The target is a STAS/SEC14 domain-containing protein from Lysobacter.

Target sequence: MSYRVAFERSPQTLRVALSGGERDFDDTLEAWRAIAAEVQRSPPESVLVVSEVRGAPLTLEQVDGFVRAMRGLGLERLRIAYVYQQDAGWREVETAEILAVEAGFEARAFTDERMAHTWLRHGER

Starting minibinder sequence: MTEFEEFLEDAAEFNATVTRLDELSTPEYTVYMVEDVMGRLWILLVDRDGKIINFSPASEYLQ

A model of the two together, with the target as the first chain:
């Protein structure tokens, strides 16, 4: 995997920093399987993923396959915020959010980590 | 500094717009509409002490 995955914990939130490499479907799957494994090892109340991975967004078919591959790994009951700070590809990130919600995840995309943190703490339950 | 004041500093830094919604506010809670840089709308509910009670997509409060 060309991505670097770094974990940082607070009492309620697992923060994940994704960096390095160029966006790739297989690397994305591997990174999120690592996230799922960390969740399973020590379940947090929420997950905050901050992505600095660059490159073209995944296709719709790739996102759909990714979302399906993530089911059953323990992520469905967690509030997940995904921070994407690049202008290019935002529409595709919003589409991924829609597909994830349709698949049963409580997931939202953000352009700012502090707004994401506010939603993780204070979102409607 | 209150949670609301911290939120306002963050919003100003990221060019998000915060607007008070007087029609939805009560003596116990002030309601704000927040528009982020991508044009998405959020509802922010703040108590009298400046604590954030709720921050959720506006679509959860609209039909």
């Amino acid at each position: 995997m060309s991505y670097r995955v770094a974990f940082e914990r607070s009492p309620q939130t697992l923060r994940v920093a994704l960096s390095g490499g160029e966006r790739d479907f297989d690397d994305t799957l591997e990174a999120w399987r690592a996230i799922a494994a960390e969740v399973q090892r020590s379940p947090p109340e929420s997950v905050l993923v901050v992505s600095e991975v660059r490159g073209a967004p995944l296709t719709l078919e790739q996102v759909d396959g990714f979302v399906r591959a993530m089911r059953g790994l323990g992520l469905e009951r967690l509030r997940i915020a995904y921070v994407y700070q690049q202008d290019a590809g935002w529409r595709e990130v919003e589409t991924a959010e829609i597909l994830a919600v349709e698949a049963g995840f409580e997931a939202r995309a953000f352009t700012d980590e502090r707004m994401a943190h506010t939603w993780l703490r204070h979102g409607e339950r | 500094m209150t949670e609301f004041e911290e939120f306002l500093e963050d919003a100003a830094e990221f060019n998000a717009t915060v607007t008070r919604l007087d029609e939805l506010s009560t003596p116990e809670y002030t309601v704000y509409m927040v528009e982020d840089v991508m044009g998405r709308l959020w509802i922010l509910l703040v108590d009298r002490d400046g604590k954030i009670i709720n921050f959720s997509p506006a679509s959860e409060y609209l039909q």

Every structure and shift in binding described here is a computed prediction, not an experimental observation.

Problem: Phe14, in the binder's first helix, rests against the target's Asp112 and Arg114. What happens with F14V?

Solution: Predicted affinity is about the same, so the starting sequence remains the working design. Val14 still touches Asp112 but no longer reaches Arg114. The large ring apparently contributes little beside these charged residues.

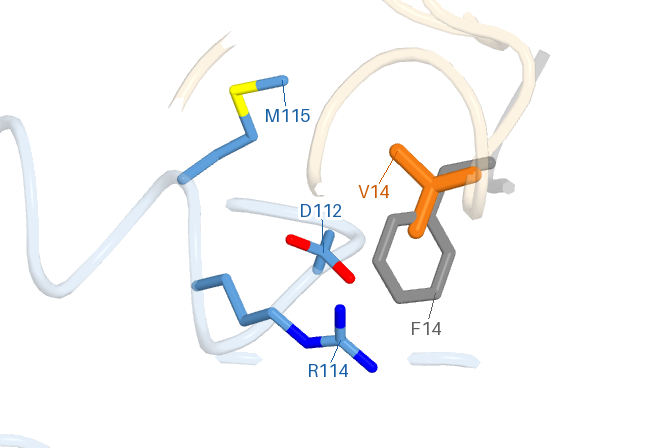
F14V near the target's Asp112, Arg114 and Met115, with the old side chain in gray, the new one in orange and target residues in blue. Dashes in these pictures mark polar contacts in a single prediction; the description keeps to bonds found in a majority of the models.

Problem: F14M+W42F pairs another change at binder position 14 with one in the third strand, where Trp42 contacts the target's Arg108, Phe110, Met115 and Trp119. How does this mutant fare?

Solution: Predicted affinity rises, and it becomes the working design. Met14 keeps the Asp112 and Arg114 contacts and adds the target's Met115, while Phe42 touches only Phe110 and Met115. The binder's Arg40 gains a salt bridge to the target's Glu94 and is no longer close to the like-charged Arg108. The smaller ring may let the strand settle more favorably, but neither change can take the credit alone.

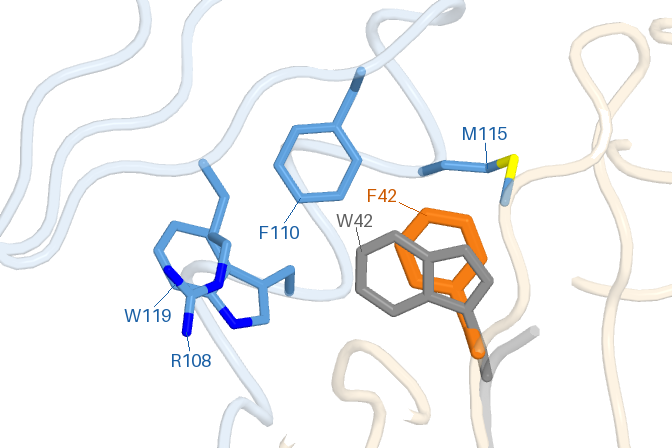
W42F with the target's Arg108, Phe110, Met115 and Trp119.

Problem: The binder's Met14 now lies against the target's Asp112, Arg114 and Met115. What does M14H do?

Solution: Predicted affinity rises sharply, and His14 joins Phe42 in the working design. Of those partners, histidine keeps only Asp112, but it now forms a hydrogen bond with it. A polar partner probably suits this carboxylate better than the nonpolar Phe, Val or Met.

Contacts also shift along the helix. The binder's Glu6 forms a salt bridge to the target's Arg114 as Glu13 loses its own, Phe7 reaches the target's Met115, and Glu3 trades a salt bridge with the target's Arg121 for a hydrogen bond to His122.

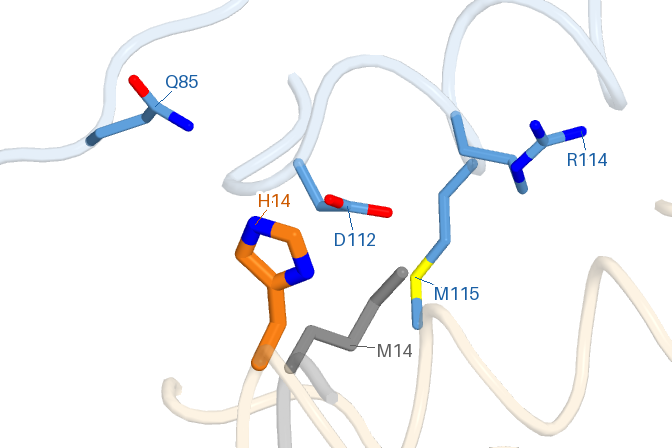
M14H with the target's Gln85, Asp112, Arg114 and Met115.

Problem: Besides the Glu6 salt bridge to Arg114, the binder has Phe55 in its fourth strand, nestled against the target's Met115, Thr118 and Trp119 and bonded backbone to backbone with His122. What comes of E6M+F55L?

Solution: This is a much poorer predicted binder, and both changes are dropped. Met6 only grazes Arg114. Leu55 keeps the partners that phenylalanine had, though the binder's neighboring Asn54 loses a hydrogen bond to the target's Glu124. The missing charge pair and the missing ring could each contribute.

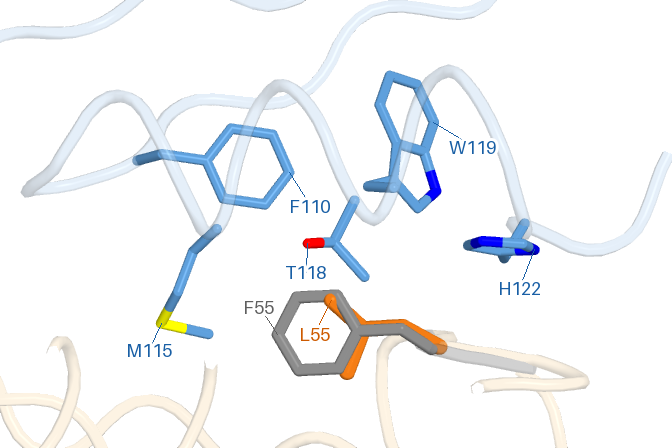
F55L with the target's Phe110, Met115, Thr118, Trp119 and His122.

Problem: Asp10, in the binder's first helix, touches the target's Arg114 and sits near the like-charged Asp112. How does D10E, which lengthens the side chain by one carbon, affect binding?

Solution: Predicted affinity falls steeply, so Asp10 stays. Glu10 has the same neighbors, and the binder's Glu3 even regains its salt bridge to the target's Arg121. The contacts do not explain the loss, though a longer acid may be harder to accommodate near Asp112.

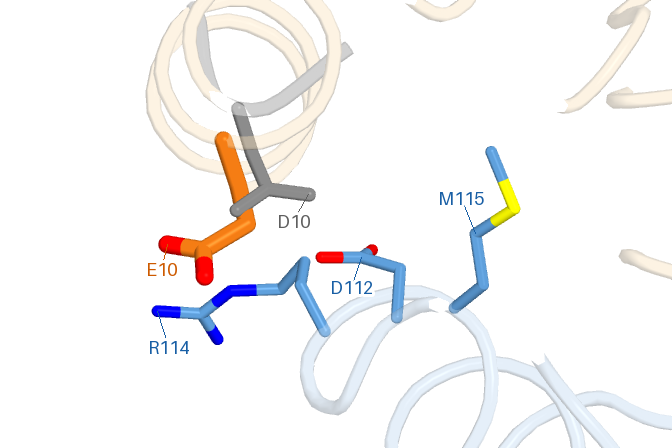
D10E with the target's Asp112, Arg114 and Met115.

Problem: Arg40, in the binder's third strand, lies against the target's Trp90, forms salt bridges with Glu94 and Glu97, and donates a hydrogen bond to the backbone of Ala109. What is the effect of R40Y?

Solution: Predicted affinity is far lower, and the working design keeps arginine. Tyr40 touches and hydrogen-bonds to Trp90 and Glu94, but the salt bridges and the Ala109 bond are gone, as is the bond from the binder's His14 to the target's Asp112. A neutral ring seems a weak substitute for a positive charge in this acidic patch.

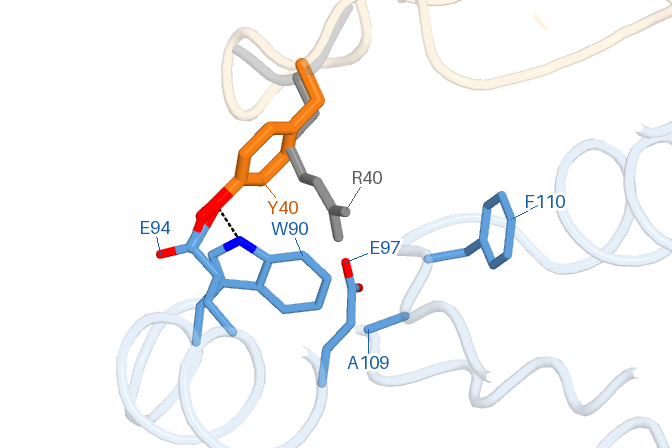
R40Y with the target's Trp90, Glu94, Glu97, Ala109 and Phe110.

Problem: The binder's Phe55 covers the target's Met115, Thr118 and Trp119. What happens when F55M puts a flexible nonpolar chain there?

Solution: The mutant is a far poorer predicted binder and is set aside. Met55 keeps those contacts and the backbone bond to His122, while the binder's Ser56 loses its hydrogen bond to the backbone of the target's Glu124. A flat, rigid ring may fit this surface more snugly, which would also be consistent with the Leu55 mutant.

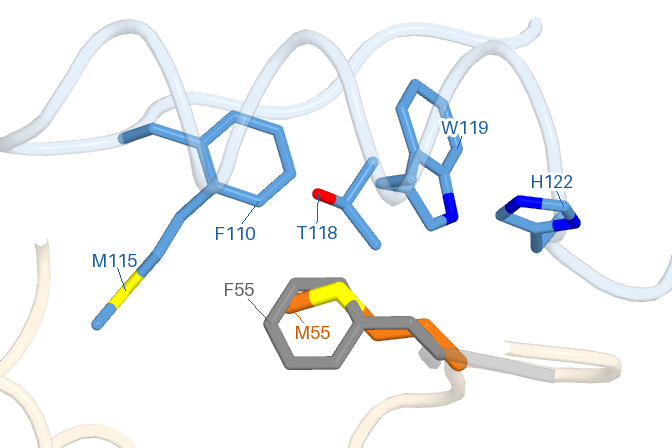
F55M with the target's Phe110, Met115, Thr118, Trp119 and His122.

Problem: Next to Phe55, the binder's Asn54 hydrogen-bonds to the target's Glu124 and to the backbone of His122. How does N54H+F55M compare with the working design?

Solution: Predicted affinity is much lower, and neither change is kept. His54 touches Glu124 without making either hydrogen bond, and the binder's Ser56 again loses its bond to the Glu124 backbone. Since F55M alone causes a large drop, we can say only that histidine does not rescue it.

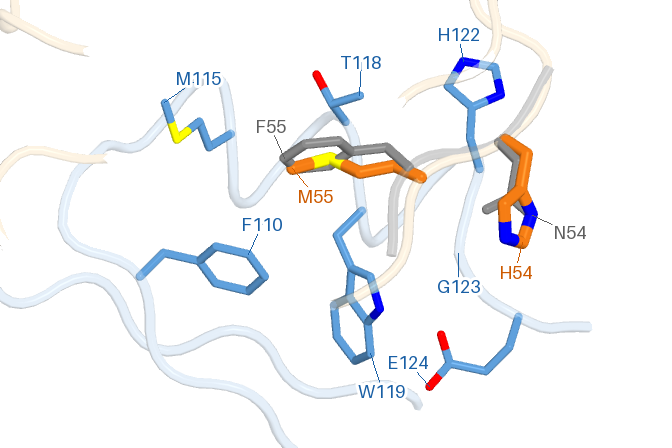
N54H+F55M with the target's Phe110, Met115, Thr118, Trp119, His122, Gly123 and Glu124.

Problem: Ile53, also in the binder's fourth strand, just brushes the target's His122. What does the polar change I53Q bring?

Solution: Predicted affinity hardly moves, and the working design stays as it is. Gln53 is similarly remote from His122, which probably explains the indifference. The binder's Asn54 loses its bond to the His122 backbone at no evident cost.

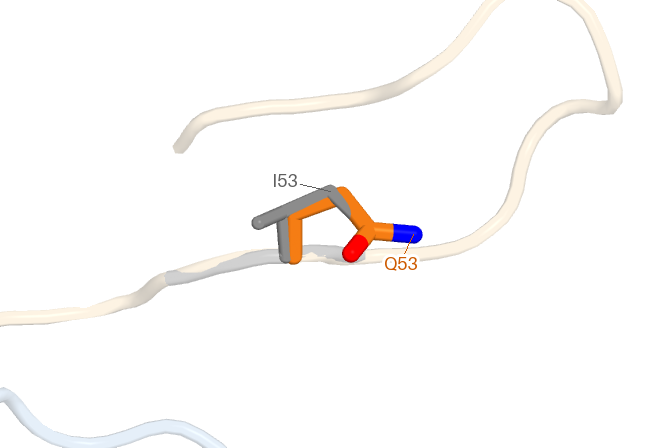
I53Q, with no target residue near enough to be drawn.

Problem: Phe7, in the binder's first helix, sits against the target's Met115 and Thr118. What follows from F7H?

Solution: Predicted affinity falls a long way, so Phe7 is retained. His7 touches the same residues, and the binder's Glu3 picks up a salt bridge to the target's Arg121, so the contacts alone give no explanation. A smaller, polar ring is plausibly a worse match for this largely nonpolar spot.

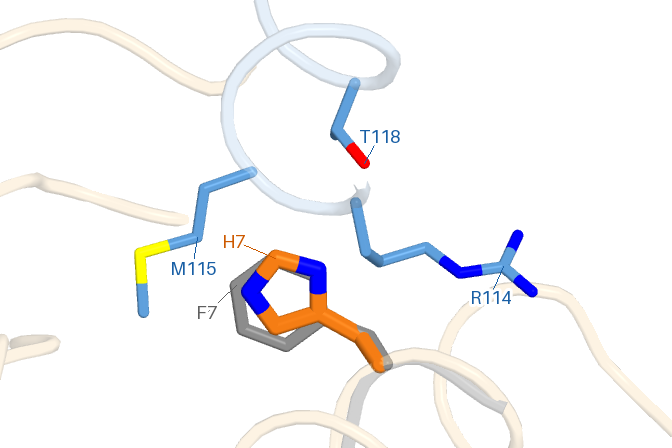
F7H with the target's Arg114, Met115 and Thr118.

Problem: The binder's Arg40 reaches the target's Trp90, Glu94, Glu97 and Ala109. How does R40I, with its branched hydrocarbon side chain, fare?

Solution: It is a poorer predicted binder and is not carried forward. Ile40 makes only glancing contact with Glu94. As with tyrosine, the lost charge is a likely cause, although the contacts do not reveal why isoleucine costs less.

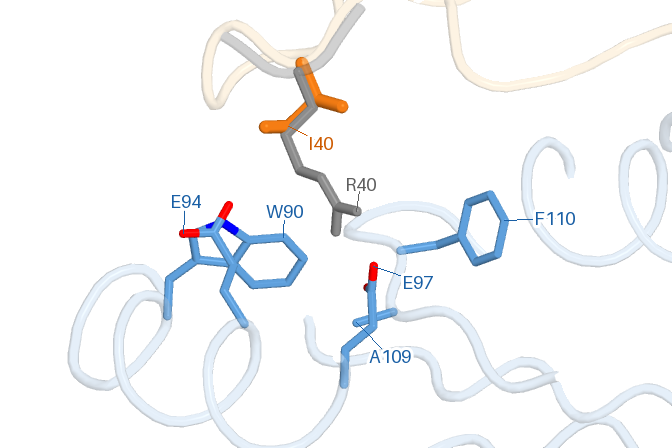
R40I with the target's Trp90, Glu94, Glu97, Ala109 and Phe110.

Problem: R40S+F42L shrinks both the binder's salt-bridging Arg40 and its Phe42, which leans on the target's Phe110. What is the result?

Solution: Predicted affinity is far lower, and the working design is unchanged. The mutant cannot be placed on the target with confidence, so its contacts are unknown. Losing arginine fits the other results at position 40, but the share due to Leu42 cannot be separated out.

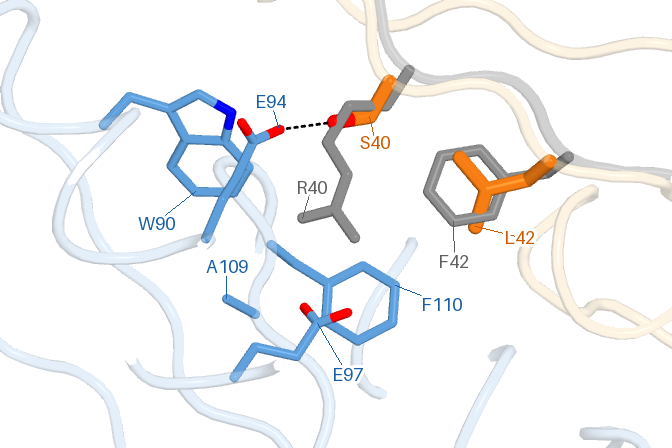
R40S+F42L with the target's Trp90, Glu94, Glu97, Ala109 and Phe110.

Problem: The binder's Glu6 pairs with the target's Arg114. What happens when E6Q removes the charge while preserving the shape?

Solution: Predicted affinity falls, and Glu6 stays. Gln6 still touches Arg114, but the salt bridge passes to the binder's Asp10, which apparently does not make up the difference. This suggests that the charge at position 6 matters, and that losing it may have contributed to the E6M+F55L result.

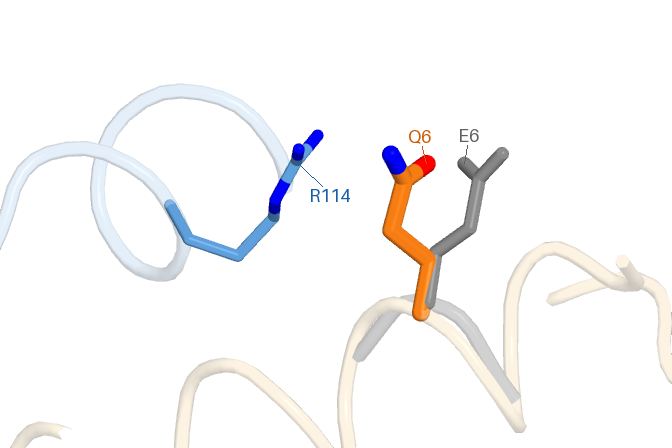
E6Q with the target's Arg114.

Problem: F7Y adds a hydroxyl to the binder ring that rests on the target's Met115 and Thr118. How does predicted binding respond?

Solution: This mutant is a much poorer predicted binder and is discarded. Tyr7 keeps Met115 but leaves Thr118 and touches Arg114 instead. Together with His7, it suggests a site that prefers a wholly nonpolar ring.

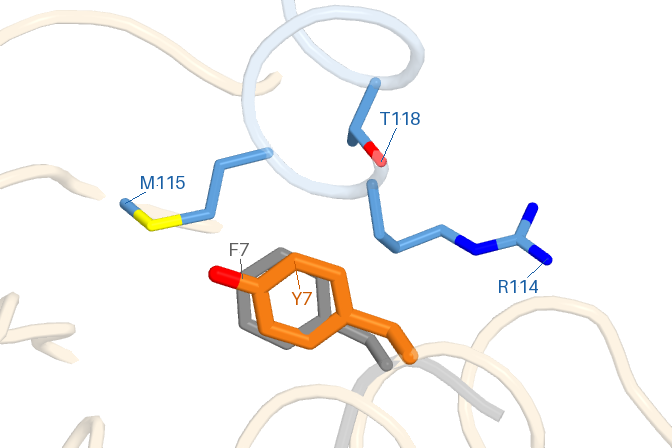
F7Y with the target's Arg114, Met115 and Thr118.

Problem: Ile52, in a binder loop, contacts the target's Thr118 and His122, and its backbone hydrogen-bonds to His122. What does swapping in its isomer, I52L, do?

Solution: Predicted affinity is lower, so isoleucine remains. Leu52 holds on to His122 but loses Thr118, and the binder's Glu3 loses its hydrogen bond to His122. Branching close to the backbone may be what lets isoleucine reach both target residues.

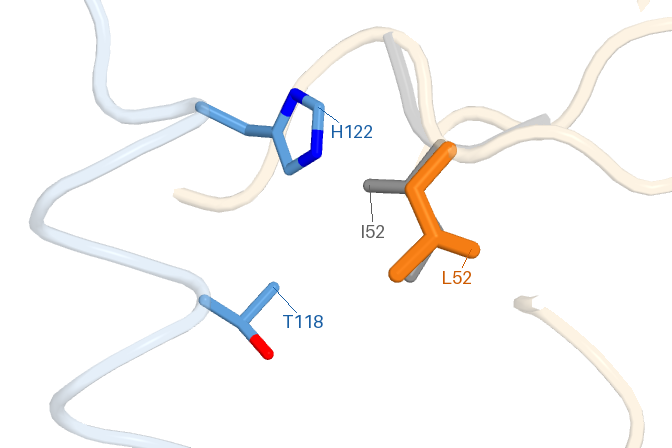
I52L with the target's Thr118 and His122.

Problem: The binder's Ile53 has only marginal contact with the target's His122. What comes of a bulkier side chain, I53F?

Solution: Predicted affinity is essentially unchanged, and the change is not adopted. Phe53 also just skims His122, and the binder's Asn54 again loses its bond to that residue's backbone. With glutamine and phenylalanine both tolerated, this side chain probably has little role in the interface.

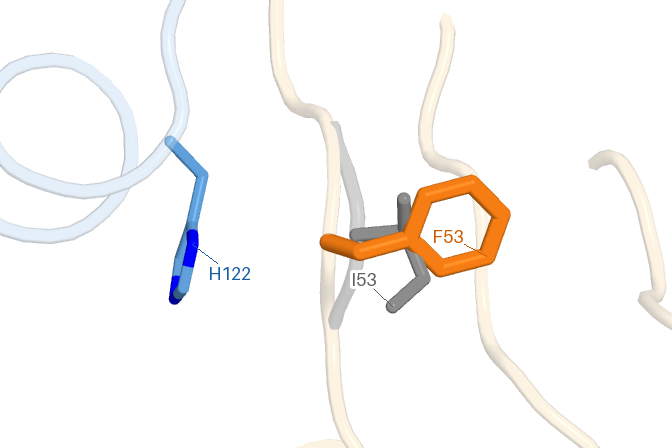
I53F with the target's His122.

The best design overall is the one reached with M14H, which differs from the start by F14H+W42F. Its predicted affinity is far higher than the starting design's, and its interface is modelled with confidence.

Final sequence: MTEFEEFLEDAAEHNATVTRLDELSTPEYTVYMVEDVMGRLFILLVDRDGKIINFSPASEYLQ

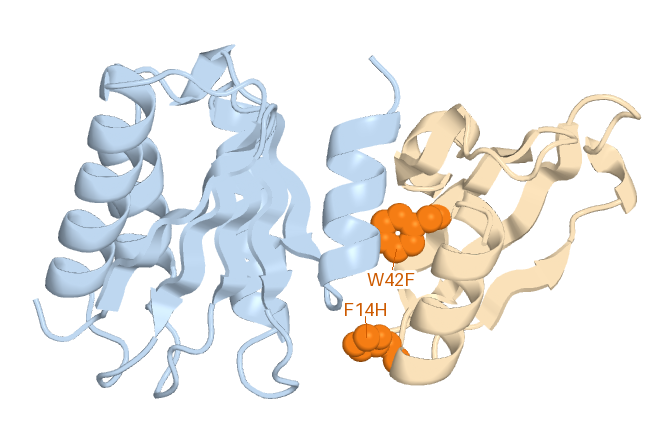
The final complex, with the target in pale blue, the binder in pale orange and the side chains that differ from the start as orange spheres.

For this target, the predictions favor a nonpolar core with well-matched polar partners around it. The binder's Phe7, Ile52 and Phe55 cover the target helix that carries Met115, Thr118, Trp119 and His122, while the backbones of positions 52 and 55 hydrogen-bond to His122. Phe42 meets the target's Phe110, though its benefit was never tested alone. Around this core, the predictions favor His14 to bond with the target's Asp112, Glu6 to pair with Arg114, and Arg40 to engage Glu94 and Glu97.

They argue against polar rings at binder position 7, a non-aromatic chain at 55, leucine at 52, a longer acid at 10, and removing the charge at 6 or 40. Position 53, which scarcely meets the target, appears to offer the most freedom.